# Reading a Nanobody Interface on Ribonuclease VapC

The target is ribonuclease VapC from Chloroflexota; the sequence shown may be one domain of it.

Target sequence: MKSLLDTDTCVFWLRGSASVRNHLEAVDLESVAVSVVTLAELRYGADCSTCPEDNHQAIDNFVNGITILDTDSEVARSFGEIKARLRKEGKLIEDFDLLIAATAQVHNLCLVTNNVKHFNRIDDLRLENWVTK

Starting nanobody: QVQLVESGGGLVQAGGSLRLSCAASGSISGINNYGWYRQAPGKERELVAAISSRGGNTYYADSVKGRFTISRDNAKNTVYLQMNSLKPEDTAVYYCAAFGFLDLVLYWGQGTQVTVSS

Structure prediction before any mutation:
Amino acid sequence: MKSLLDTDTCVFWLRGSASVRNHLEAVDLESVAVSVVTLAELRYGADCSTCPEDNHQAIDNFVNGITILDTDSEVARSFGEIKARLRKEGKLIEDFDLLIAATAQVHNLCLVTNNVKHFNRIDDLRLENWVTK
Amino acid sequence: QVQLVESGGGLVQAGGSLRLSCAASGSISGINNYGWYRQAPGKERELVAAISSRGGNTYYADSVKGRFTISRDNAKNTVYLQMNSLKPEDTAVYYCAAFGFLDLVLYWGQGTQVTVSS
Repeated sequence: MKSLLDTDTCVFWLRGSASVRNHLEAVDLESVAVSVVTLAELRYGADCSTCPEDNHQAIDNFVNGITILDTDSEVARSFGEIKARLRKEGKLIEDFDLLIAATAQVHNLCLVTNNVKHFNRIDDLRLENWVTK
Repeated sequence: QVQLVESGGGLVQAGGSLRLSCAASGSISGINNYGWYRQAPGKERELVAAISSRGGNTYYADSVKGRFTISRDNAKNTVYLQMNSLKPEDTAVYYCAAFGFLDLVLYWGQGTQVTVSS
């Protein structure tokens, strides 16, 4: 397992981004994961949409082939460390992004995000962007 | 690529009815639902009604509930908006839209004018 997709990357894929699809075709699907936090954000988005059932079905199809990583005790410990460091440096980002980043660090995964400048605040976090070429 | 072609707009007296049609053509994969927006002069475009591409769920703005009915003919890839008990405030250009994931509008129609006179 090599890559953790952030929520926005999943949305780009679900919306038909050719760039994201091409990157995913270049790797084994078994090497790709999402955090349960990303899944929660996607489910909330579906429930806010005009036709929730269709959007939940799209999410179901998407996650059927992808590993979902839980927020366990190790992720919680990493989250606290990252958040405290960023707070001291005045570089805080929101908690859901911190949980996703902590999940990537605990599992030694590359975080795939279109918001590289946002996550660059976290030391020793490997980043890729599949939205650009 | 999808093209959306609206028809059925026109001039009608208050209390009257119109039925709008939207024919979808092309590659319709990736479309989750269809809807109708409207834009009155000087106003922002607003969602009026939506229907799931697979059937079942519908959505209506509060201003049209009980008066408008959205429906779909899957065999013809056509979405309809039945507008009853029309009021002058329903006067607008009505646009068909095709939605992807989480209500992203992927395609717009060209619009059809609906004018409701007193």

Structures and binding outcomes alike are computed here: they are a model's predictions, not measurements.

## CDR3 against the target's helices

The p.Ala50His + p.Phe101Met + p.Leu104Asp variant's affinity for the target is estimated to be lower than that of the incumbent, which at this point is the starting nanobody. Binder residues are numbered sequentially along the chain. Phe101, in CDR3, lies against the target's Val11, Leu14, Arg15, Leu42, Asn55, Ala58 and Ile59, and its backbone hydrogen-bonds to Arg15. Leu104 rests on Arg15, while Ala50 in CDR2 only grazes Thr50. The variant has no reliable modelled pose, so its new contacts are unknown. Losing the aromatic ring at 101 may hurt, but three changes arrive together and none can be blamed alone. The incumbent stays.

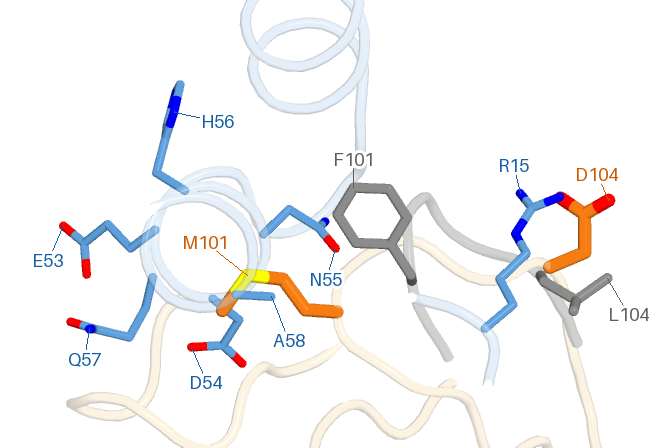
The p.Phe101Met and p.Leu104Asp changes laid onto the earlier design's pose, with old side chains gray, new ones orange and target residues, among them Arg15, Asn55 and Ala58, blue. Here and below, any dashes link polar atoms that lie close in one sampled model; the text goes by what most predictions agree on, which may be fewer bonds.

It is p.Asn32Arg + p.Leu102Thr + p.Leu104Glu that is being evaluated, and the resulting binder is predicted to be a looser binder of the target than the incumbent. In the incumbent, Asn32 of CDR1 hydrogen-bonds to the target's Asn55. Leu102 packs against Gly45, Ala46 and Asn55, and its backbone hydrogen-bonds to Arg15 and Asn55. The model cannot place this variant with confidence. Threonine is smaller and more polar than leucine, which may suit the Gly45 and Ala46 surface less well, though the three changes are not separated here. None is kept.

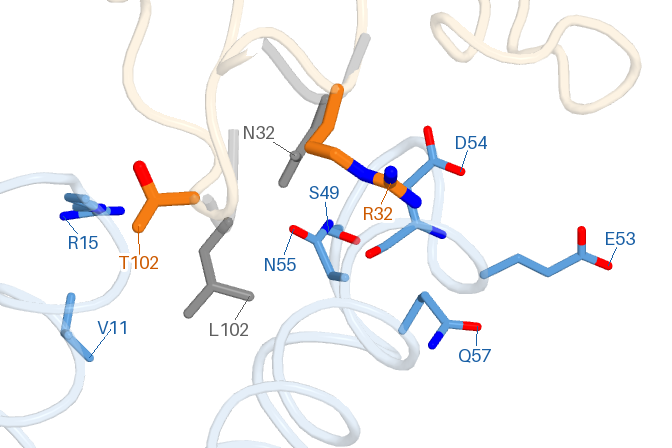
The p.Leu102Thr and p.Asn32Arg changes laid onto the earlier design's pose, near target residues including Arg15, Ser49, Asp54 and Asn55.

There is reason to expect that p.Leu104Glu, on its own, makes binding to the target stronger. Leu104 packs on the target's Arg15; Glu104 keeps that packing and adds a salt bridge to the same residue. The likely reason is charge: an acidic side chain suits a basic neighbour better than an aliphatic one does. The result also sheds light on the previous variant, whose predicted weakness probably lies with positions 32 and 102 rather than with Glu104. Glu104 joins the incumbent.

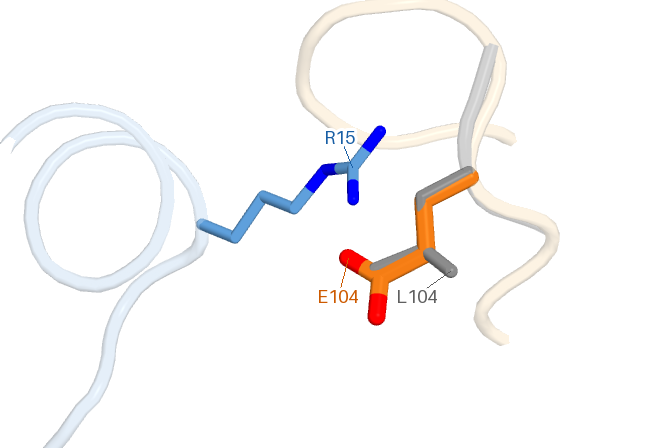
The p.Leu104Glu change beside the target's Arg15.

The p.Leu102Gly variant's affinity for the target is estimated to be lower than that of the incumbent. Leu102 packs on the target's Gly45, Ala46 and Asn55, while its backbone hydrogen-bonds to Arg15 and Asn55. The variant's pose is too uncertain to show what remains of this. Because this is a single change, the predicted loss belongs to position 102, and glycine's lack of a side chain to fill the space is the plainest explanation. Leu102 stays.

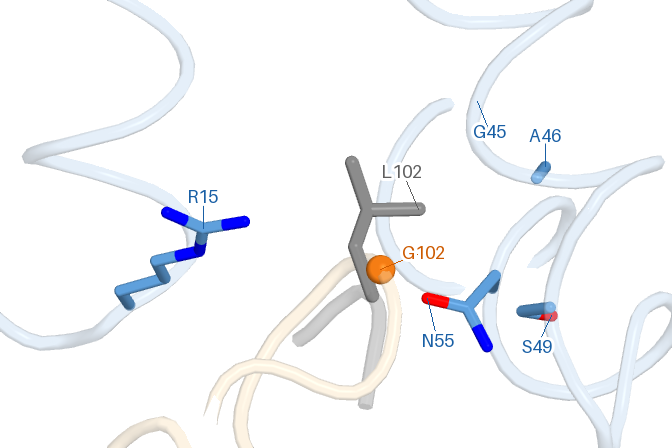
The p.Leu102Gly change near the target's Arg15, Gly45, Ala46, Ser49 and Asn55.

It is p.Asn32Arg + p.Leu102Gly that is being evaluated, and the resulting binder is predicted to be a far looser binder of the target than the incumbent. Asn32 gives up its place beside the target's Asn55, where it makes a hydrogen bond, and Leu102 again gives up its packing side chain. No dependable pose comes out of the model. Glycine alone is already predicted to weaken binding; the larger drop hints that Arg32 adds to the harm, perhaps through its bulk and charge. Neither change is carried forward.

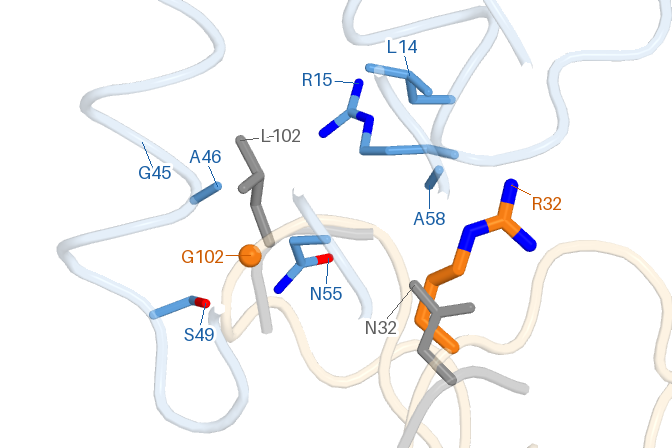
The p.Leu102Gly and p.Asn32Arg changes near target residues including Leu14, Arg15, Gly45 and Asn55.

## CDR2 beside Glu53

There is reason to expect that p.Gly56Asp + p.Asn57Thr makes binding to the target stronger. Both positions are in CDR2. Gly56 has no steady contact with the target, and Asp56 ends up near Glu53, a residue of like charge. Asn57 packs on Glu53 and hydrogen-bonds to it, whereas Thr57 makes only light contact with Thr50, Cys51, Pro52 and Glu53. Nearby, Ser53 gains a hydrogen bond to Asp54, but Asn32 loses its bond to Asn55 and Asn33 its bond to Thr50. These contacts do not explain the predicted gain, and the two changes are not separated. Both are kept.

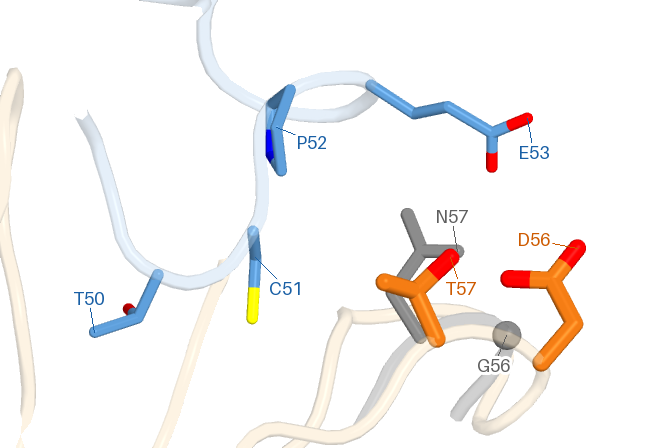
The p.Asn57Thr and p.Gly56Asp changes near the target's Thr50, Cys51, Pro52 and Glu53.

## CDR1, CDR2 and CDR3 side by side

The p.Asn32Arg + p.Leu102Gly variant's affinity for the target is estimated to be far lower than that of the incumbent. This pair has been seen before, but now it sits on the background with Asp56 and Thr57. Asn32 here just brushes the target's Asp54, while Leu102 keeps its packing on Gly45, Ala46 and Asn55 and its backbone bonds to Arg15 and Asn55. The variant's own pose is again unreliable. The missing leucine side chain remains the likeliest part of the cause, and the new CDR2 does not compensate. The incumbent is unchanged.

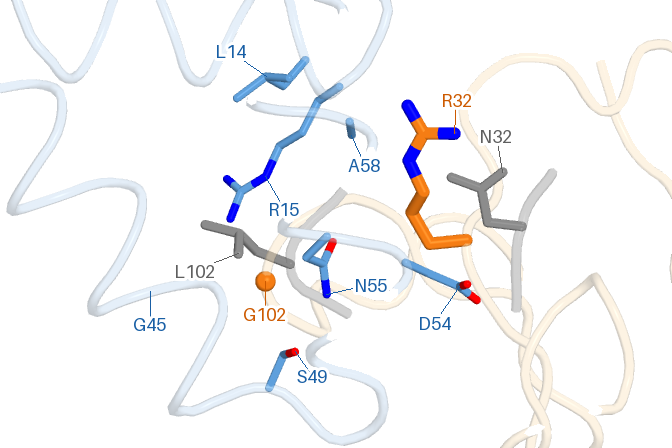
The p.Leu102Gly and p.Asn32Arg changes near target residues including Leu14, Arg15, Asp54 and Asn55.

It is p.Asn33Met + p.Ser52Arg + p.Phe101Lys that is being evaluated, and the resulting binder is predicted to be a far looser binder of the target than the incumbent. In CDR1, Asn33 packs on the target's Cys51 and Asp54; in CDR2, Ser52 packs on Cys51; in CDR3, Phe101 covers the mostly apolar patch from Val11 to Ile59. The model offers no trustworthy placement of the replacements. Lysine's charge is probably a poor match for that patch, but the other two changes may matter as well. All three are dropped.

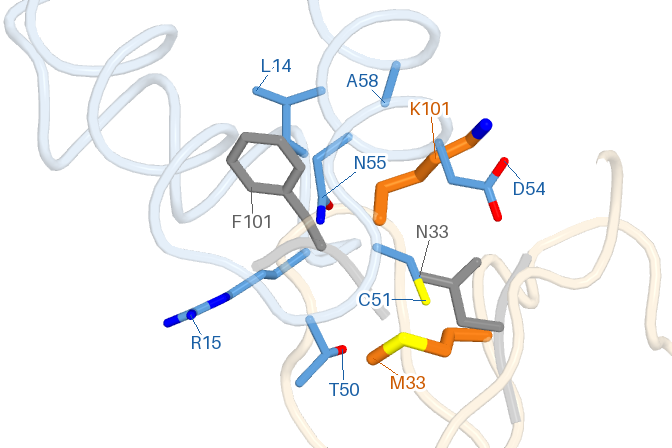
The p.Phe101Lys and p.Asn33Met changes laid onto the earlier design's pose, near target residues including Leu14, Cys51, Asp54 and Ala58.

There is reason to expect that p.Gly30Val makes binding to the target neither stronger nor weaker. Position 30 is in CDR1, and neither Gly30 nor Val30 has a steady contact with the target in this setting. A side chain that meets nothing has little chance to help or hurt directly, which fits the flat prediction. Val30 is not carried forward, and the incumbent keeps Gly30.

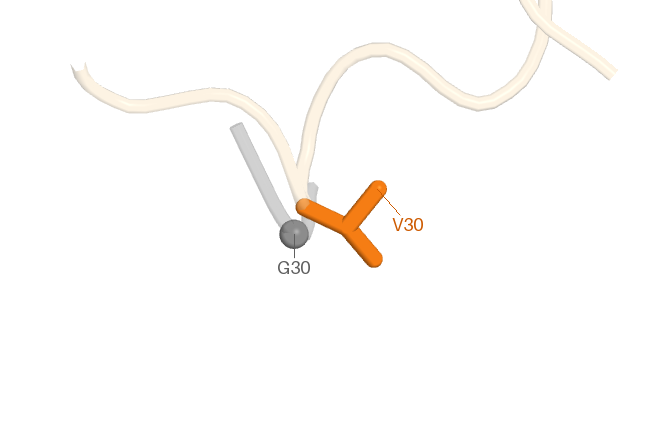
The p.Gly30Val change, with no target residue close enough to be drawn.

The p.Phe101Leu + p.Thr57Ser variant's affinity for the target is estimated to be far lower than that of the incumbent. Phe101 packs on the target's Val11, Leu14, Arg15, Leu42, Asn55, Ala58 and Ile59, with a backbone hydrogen bond to Arg15. Thr57 makes only light contact around Glu53. The variant's contacts cannot be read with any confidence. Leucine is apolar like phenylalanine but smaller and not aromatic, so it may fill this patch less fully; the serine change leaves that unproven. The incumbent stays.

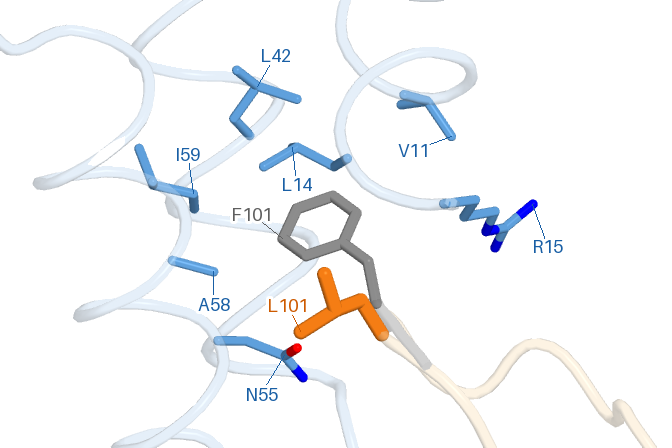
The p.Phe101Leu change near target residues including Val11, Leu14, Leu42, Ala58 and Ile59.

It is p.Asn33Ala that is being evaluated, and the resulting binder is predicted to be a looser binder of the target than the incumbent. Asn33 packs on the target's Cys51 and Asp54, but Ala33 just skims Cys51. The effects spread into CDR2: Ser53 loses its hydrogen bonds to Asp54, from both backbone and side chain, and Tyr59 no longer packs on Thr50. Alanine is smaller and has no polar group, so it probably supports this polar edge poorly. Asn33 is retained.

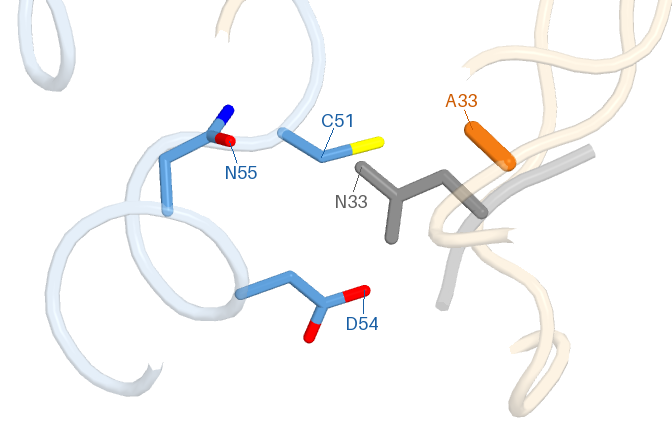
The p.Asn33Ala change near the target's Cys51, Asp54 and Asn55.

There is reason to expect that p.Thr57Tyr + p.Asp103Glu makes binding to the target much weaker. Tyr57 packs on the target's Glu53, more than Thr57 manages. Glu103 still packs on Ser49 and Thr50, keeps the hydrogen bonds Asp103 makes to Thr50, and adds one to the backbone of Cys51. Elsewhere, Ala50 loses its packing on Thr50 and Leu102 its packing on Ala46. The added size of both side chains may disturb these neighbours, but the contacts alone hardly account for so large a predicted drop. Neither change is kept.

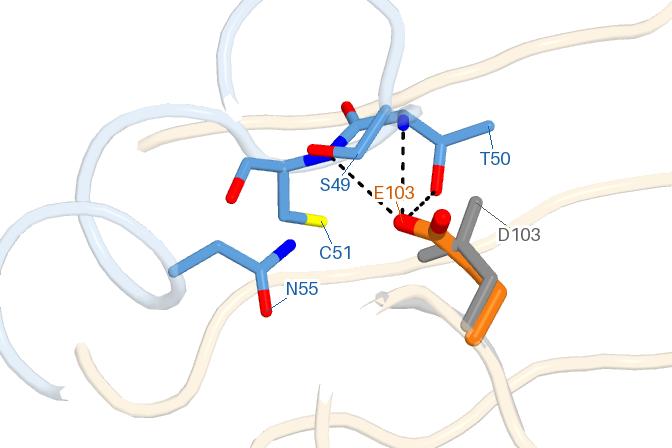
The p.Asp103Glu change near the target's Ser49, Thr50, Cys51 and Asn55.

The p.Asn32Arg variant's affinity for the target is estimated to be lower than that of the incumbent. Asn32 has only a light touch on the target's Asp54. Arg32 reaches more residues, Leu14, Asp54, Asn55 and Ala58, but each only faintly, and Asn33 gains a hydrogen bond to Thr50. Nothing in these contacts explains the predicted loss. What the single change does show is that, on this background, Arg32 is unfavourable by itself. Asn32 stays for now.

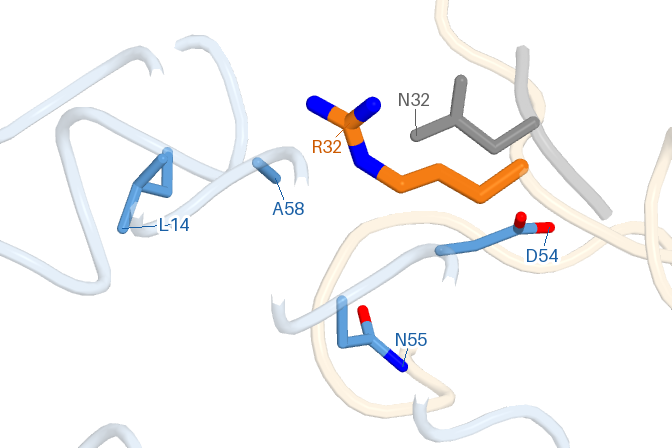
The p.Asn32Arg change near the target's Leu14, Asp54, Asn55 and Ala58.

It is p.Asp56Gly + p.Leu102Arg that is being evaluated, and the resulting binder is predicted to be a far looser binder of the target than the incumbent. The first change restores the original glycine in CDR2, removing an aspartate that sits near the target's like-charged Glu53. The second replaces the leucine that packs on Gly45, Ala46 and Asn55. The modelled pose is not dependable. A large charged side chain is probably ill suited to Leu102's place, yet the share owed to Gly56 remains unknown. Asp56 and Leu102 both stay.

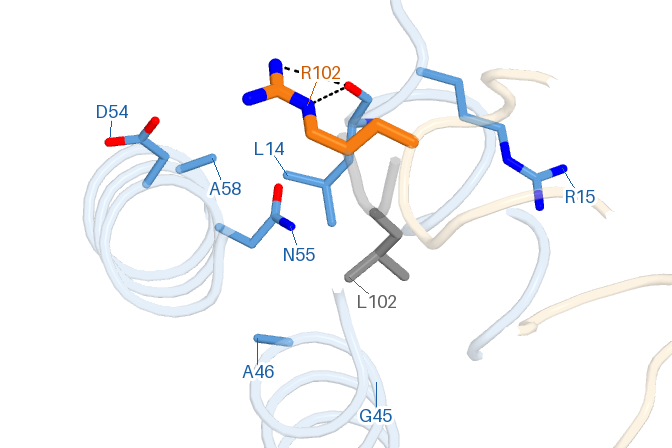
The p.Leu102Arg change near target residues including Arg15, Gly45, Ala46 and Asn55.

## The CDR1 edge and its neighbours

There is reason to expect that p.Ser29Asp + p.Gly30Val + p.Asn32Arg makes binding to the target stronger. Ser29 and Gly30 have no steady contact with the target; Asp29 forms a salt bridge with Arg21, and Val30 packs on Arg15. Arg32 packs on Ala58, though it lies near the like-charged Arg21. In exchange, Phe101 loses its packing on Arg15 and Leu102 its backbone bond there. Val30 alone is predicted neutral and Arg32 alone unfavourable, so Asp29's opposite charge to Arg21 may be what matters, alone or in combination. All three changes are carried forward.

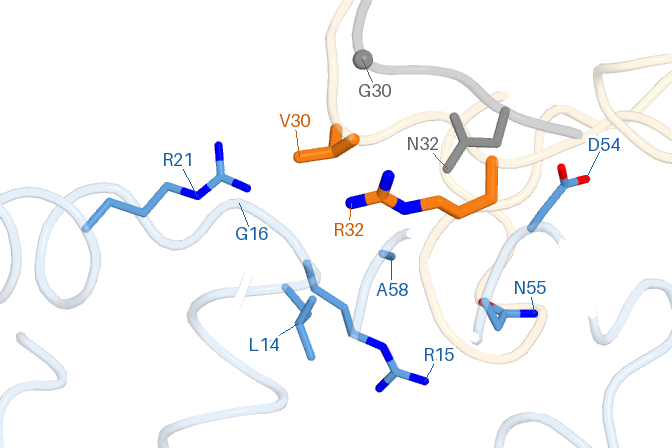
The p.Asn32Arg and p.Gly30Val changes near target residues including Leu14, Arg15, Arg21 and Ala58.

The p.Arg32Lys + p.Leu102Phe + p.Asp103Asn variant's affinity for the target is estimated to be far lower than that of the incumbent. The binder settles in a different pose, so contacts cannot be compared one for one. Lys32 forms a salt bridge with the target's Asp8, and Phe102 packs on Leu14, Gly45, Ala46, Asn55 and Ile59. Asn103 packs on Arg15, without Asp103's packing on Ser49 and Thr50 or its hydrogen bonds to Thr50. Losing the aspartate's charge may contribute, but the changes are not separated. The incumbent stays.

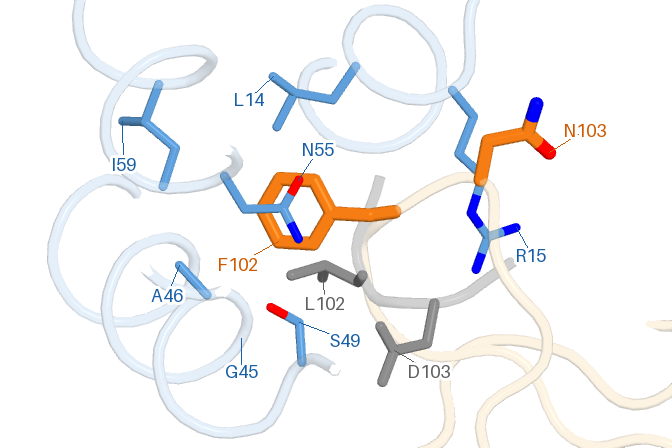
The p.Leu102Phe and p.Asp103Asn changes near target residues including Leu14, Arg15, Ser49 and Asn55.

It is p.Arg32Tyr that is being evaluated, and the resulting binder is predicted to be a looser binder of the target than the incumbent. Arg32 packs on the target's Ala58; Tyr32 has no steady contact. Asn33 gains a hydrogen bond to Asp54 and Phe101 regains packing on Arg15, but Asp29 loses its salt bridge with Arg21. That lost charge pairing is a plausible reason for the predicted weakening. Arg32 is retained.

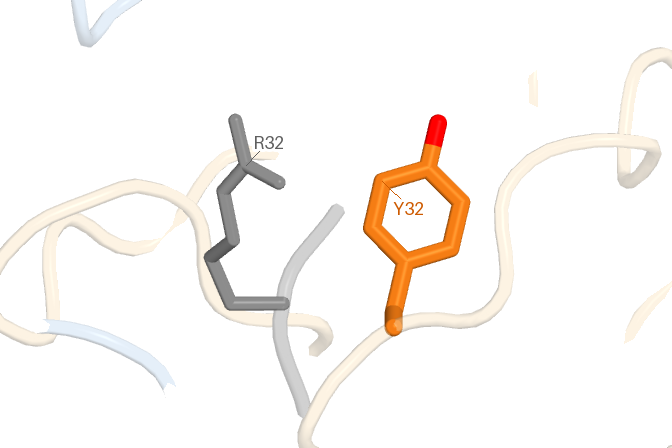
The p.Arg32Tyr change, with the old binder laid onto the new pose and no target residue close enough to be drawn.

The best design overall is therefore the incumbent carrying p.Ser29Asp + p.Gly30Val + p.Asn32Arg + p.Gly56Asp + p.Asn57Thr + p.Leu104Glu. It is predicted to bind the target far more tightly than the starting nanobody.

Best design: QVQLVESGGGLVQAGGSLRLSCAASGSIDVIRNYGWYRQAPGKERELVAAISSRGDTTYYADSVKGRFTISRDNAKNTVYLQMNSLKPEDTAVYYCAAFGFLDEVLYWGQGTQVTVSS

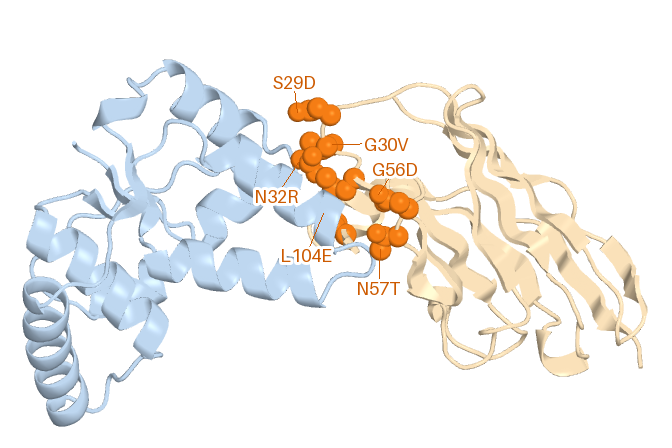
The whole final complex, with the target pale blue, the binder pale orange and the side chains that differ from the start shown as orange spheres.

## What this target wants from a binder

The predictions favor a CDR3 that carries the core of the interface. Position 101 calls for a large aromatic side chain against Val11, Leu14, Leu42, Ala58 and Ile59; methionine, leucine and lysine appear only in weaker variants, though always with other changes. Position 102 favors leucine. Glycine is unfavourable even alone, while threonine, arginine and phenylalanine are tested only in combinations. Position 103 appears to want aspartate beside Ser49 and Thr50, again with the doubt that combined changes leave. Position 104 has the clearest lesson: glutamate, facing Arg15, improves on leucine by itself.

Around this core, position 33 favors asparagine over alanine, for its polar contacts with Thr50, Cys51 and Asp54. At the CDR1 edge, an acid at 29 can pair with Arg21, but it is tested only alongside Val30 and Arg32. Arginine at 32 depends on its setting: it is unfavourable alone, yet preferred to tyrosine once Asp29 and Val30 are present. Asp56 and Thr57 help as a pair for reasons the contacts leave open.

What the predictions advise against is trimming Leu102, trading away the ring at 101, or judging a change by its contact count alone. Matching charge to Arg15, and probably to Arg21, is the better guide.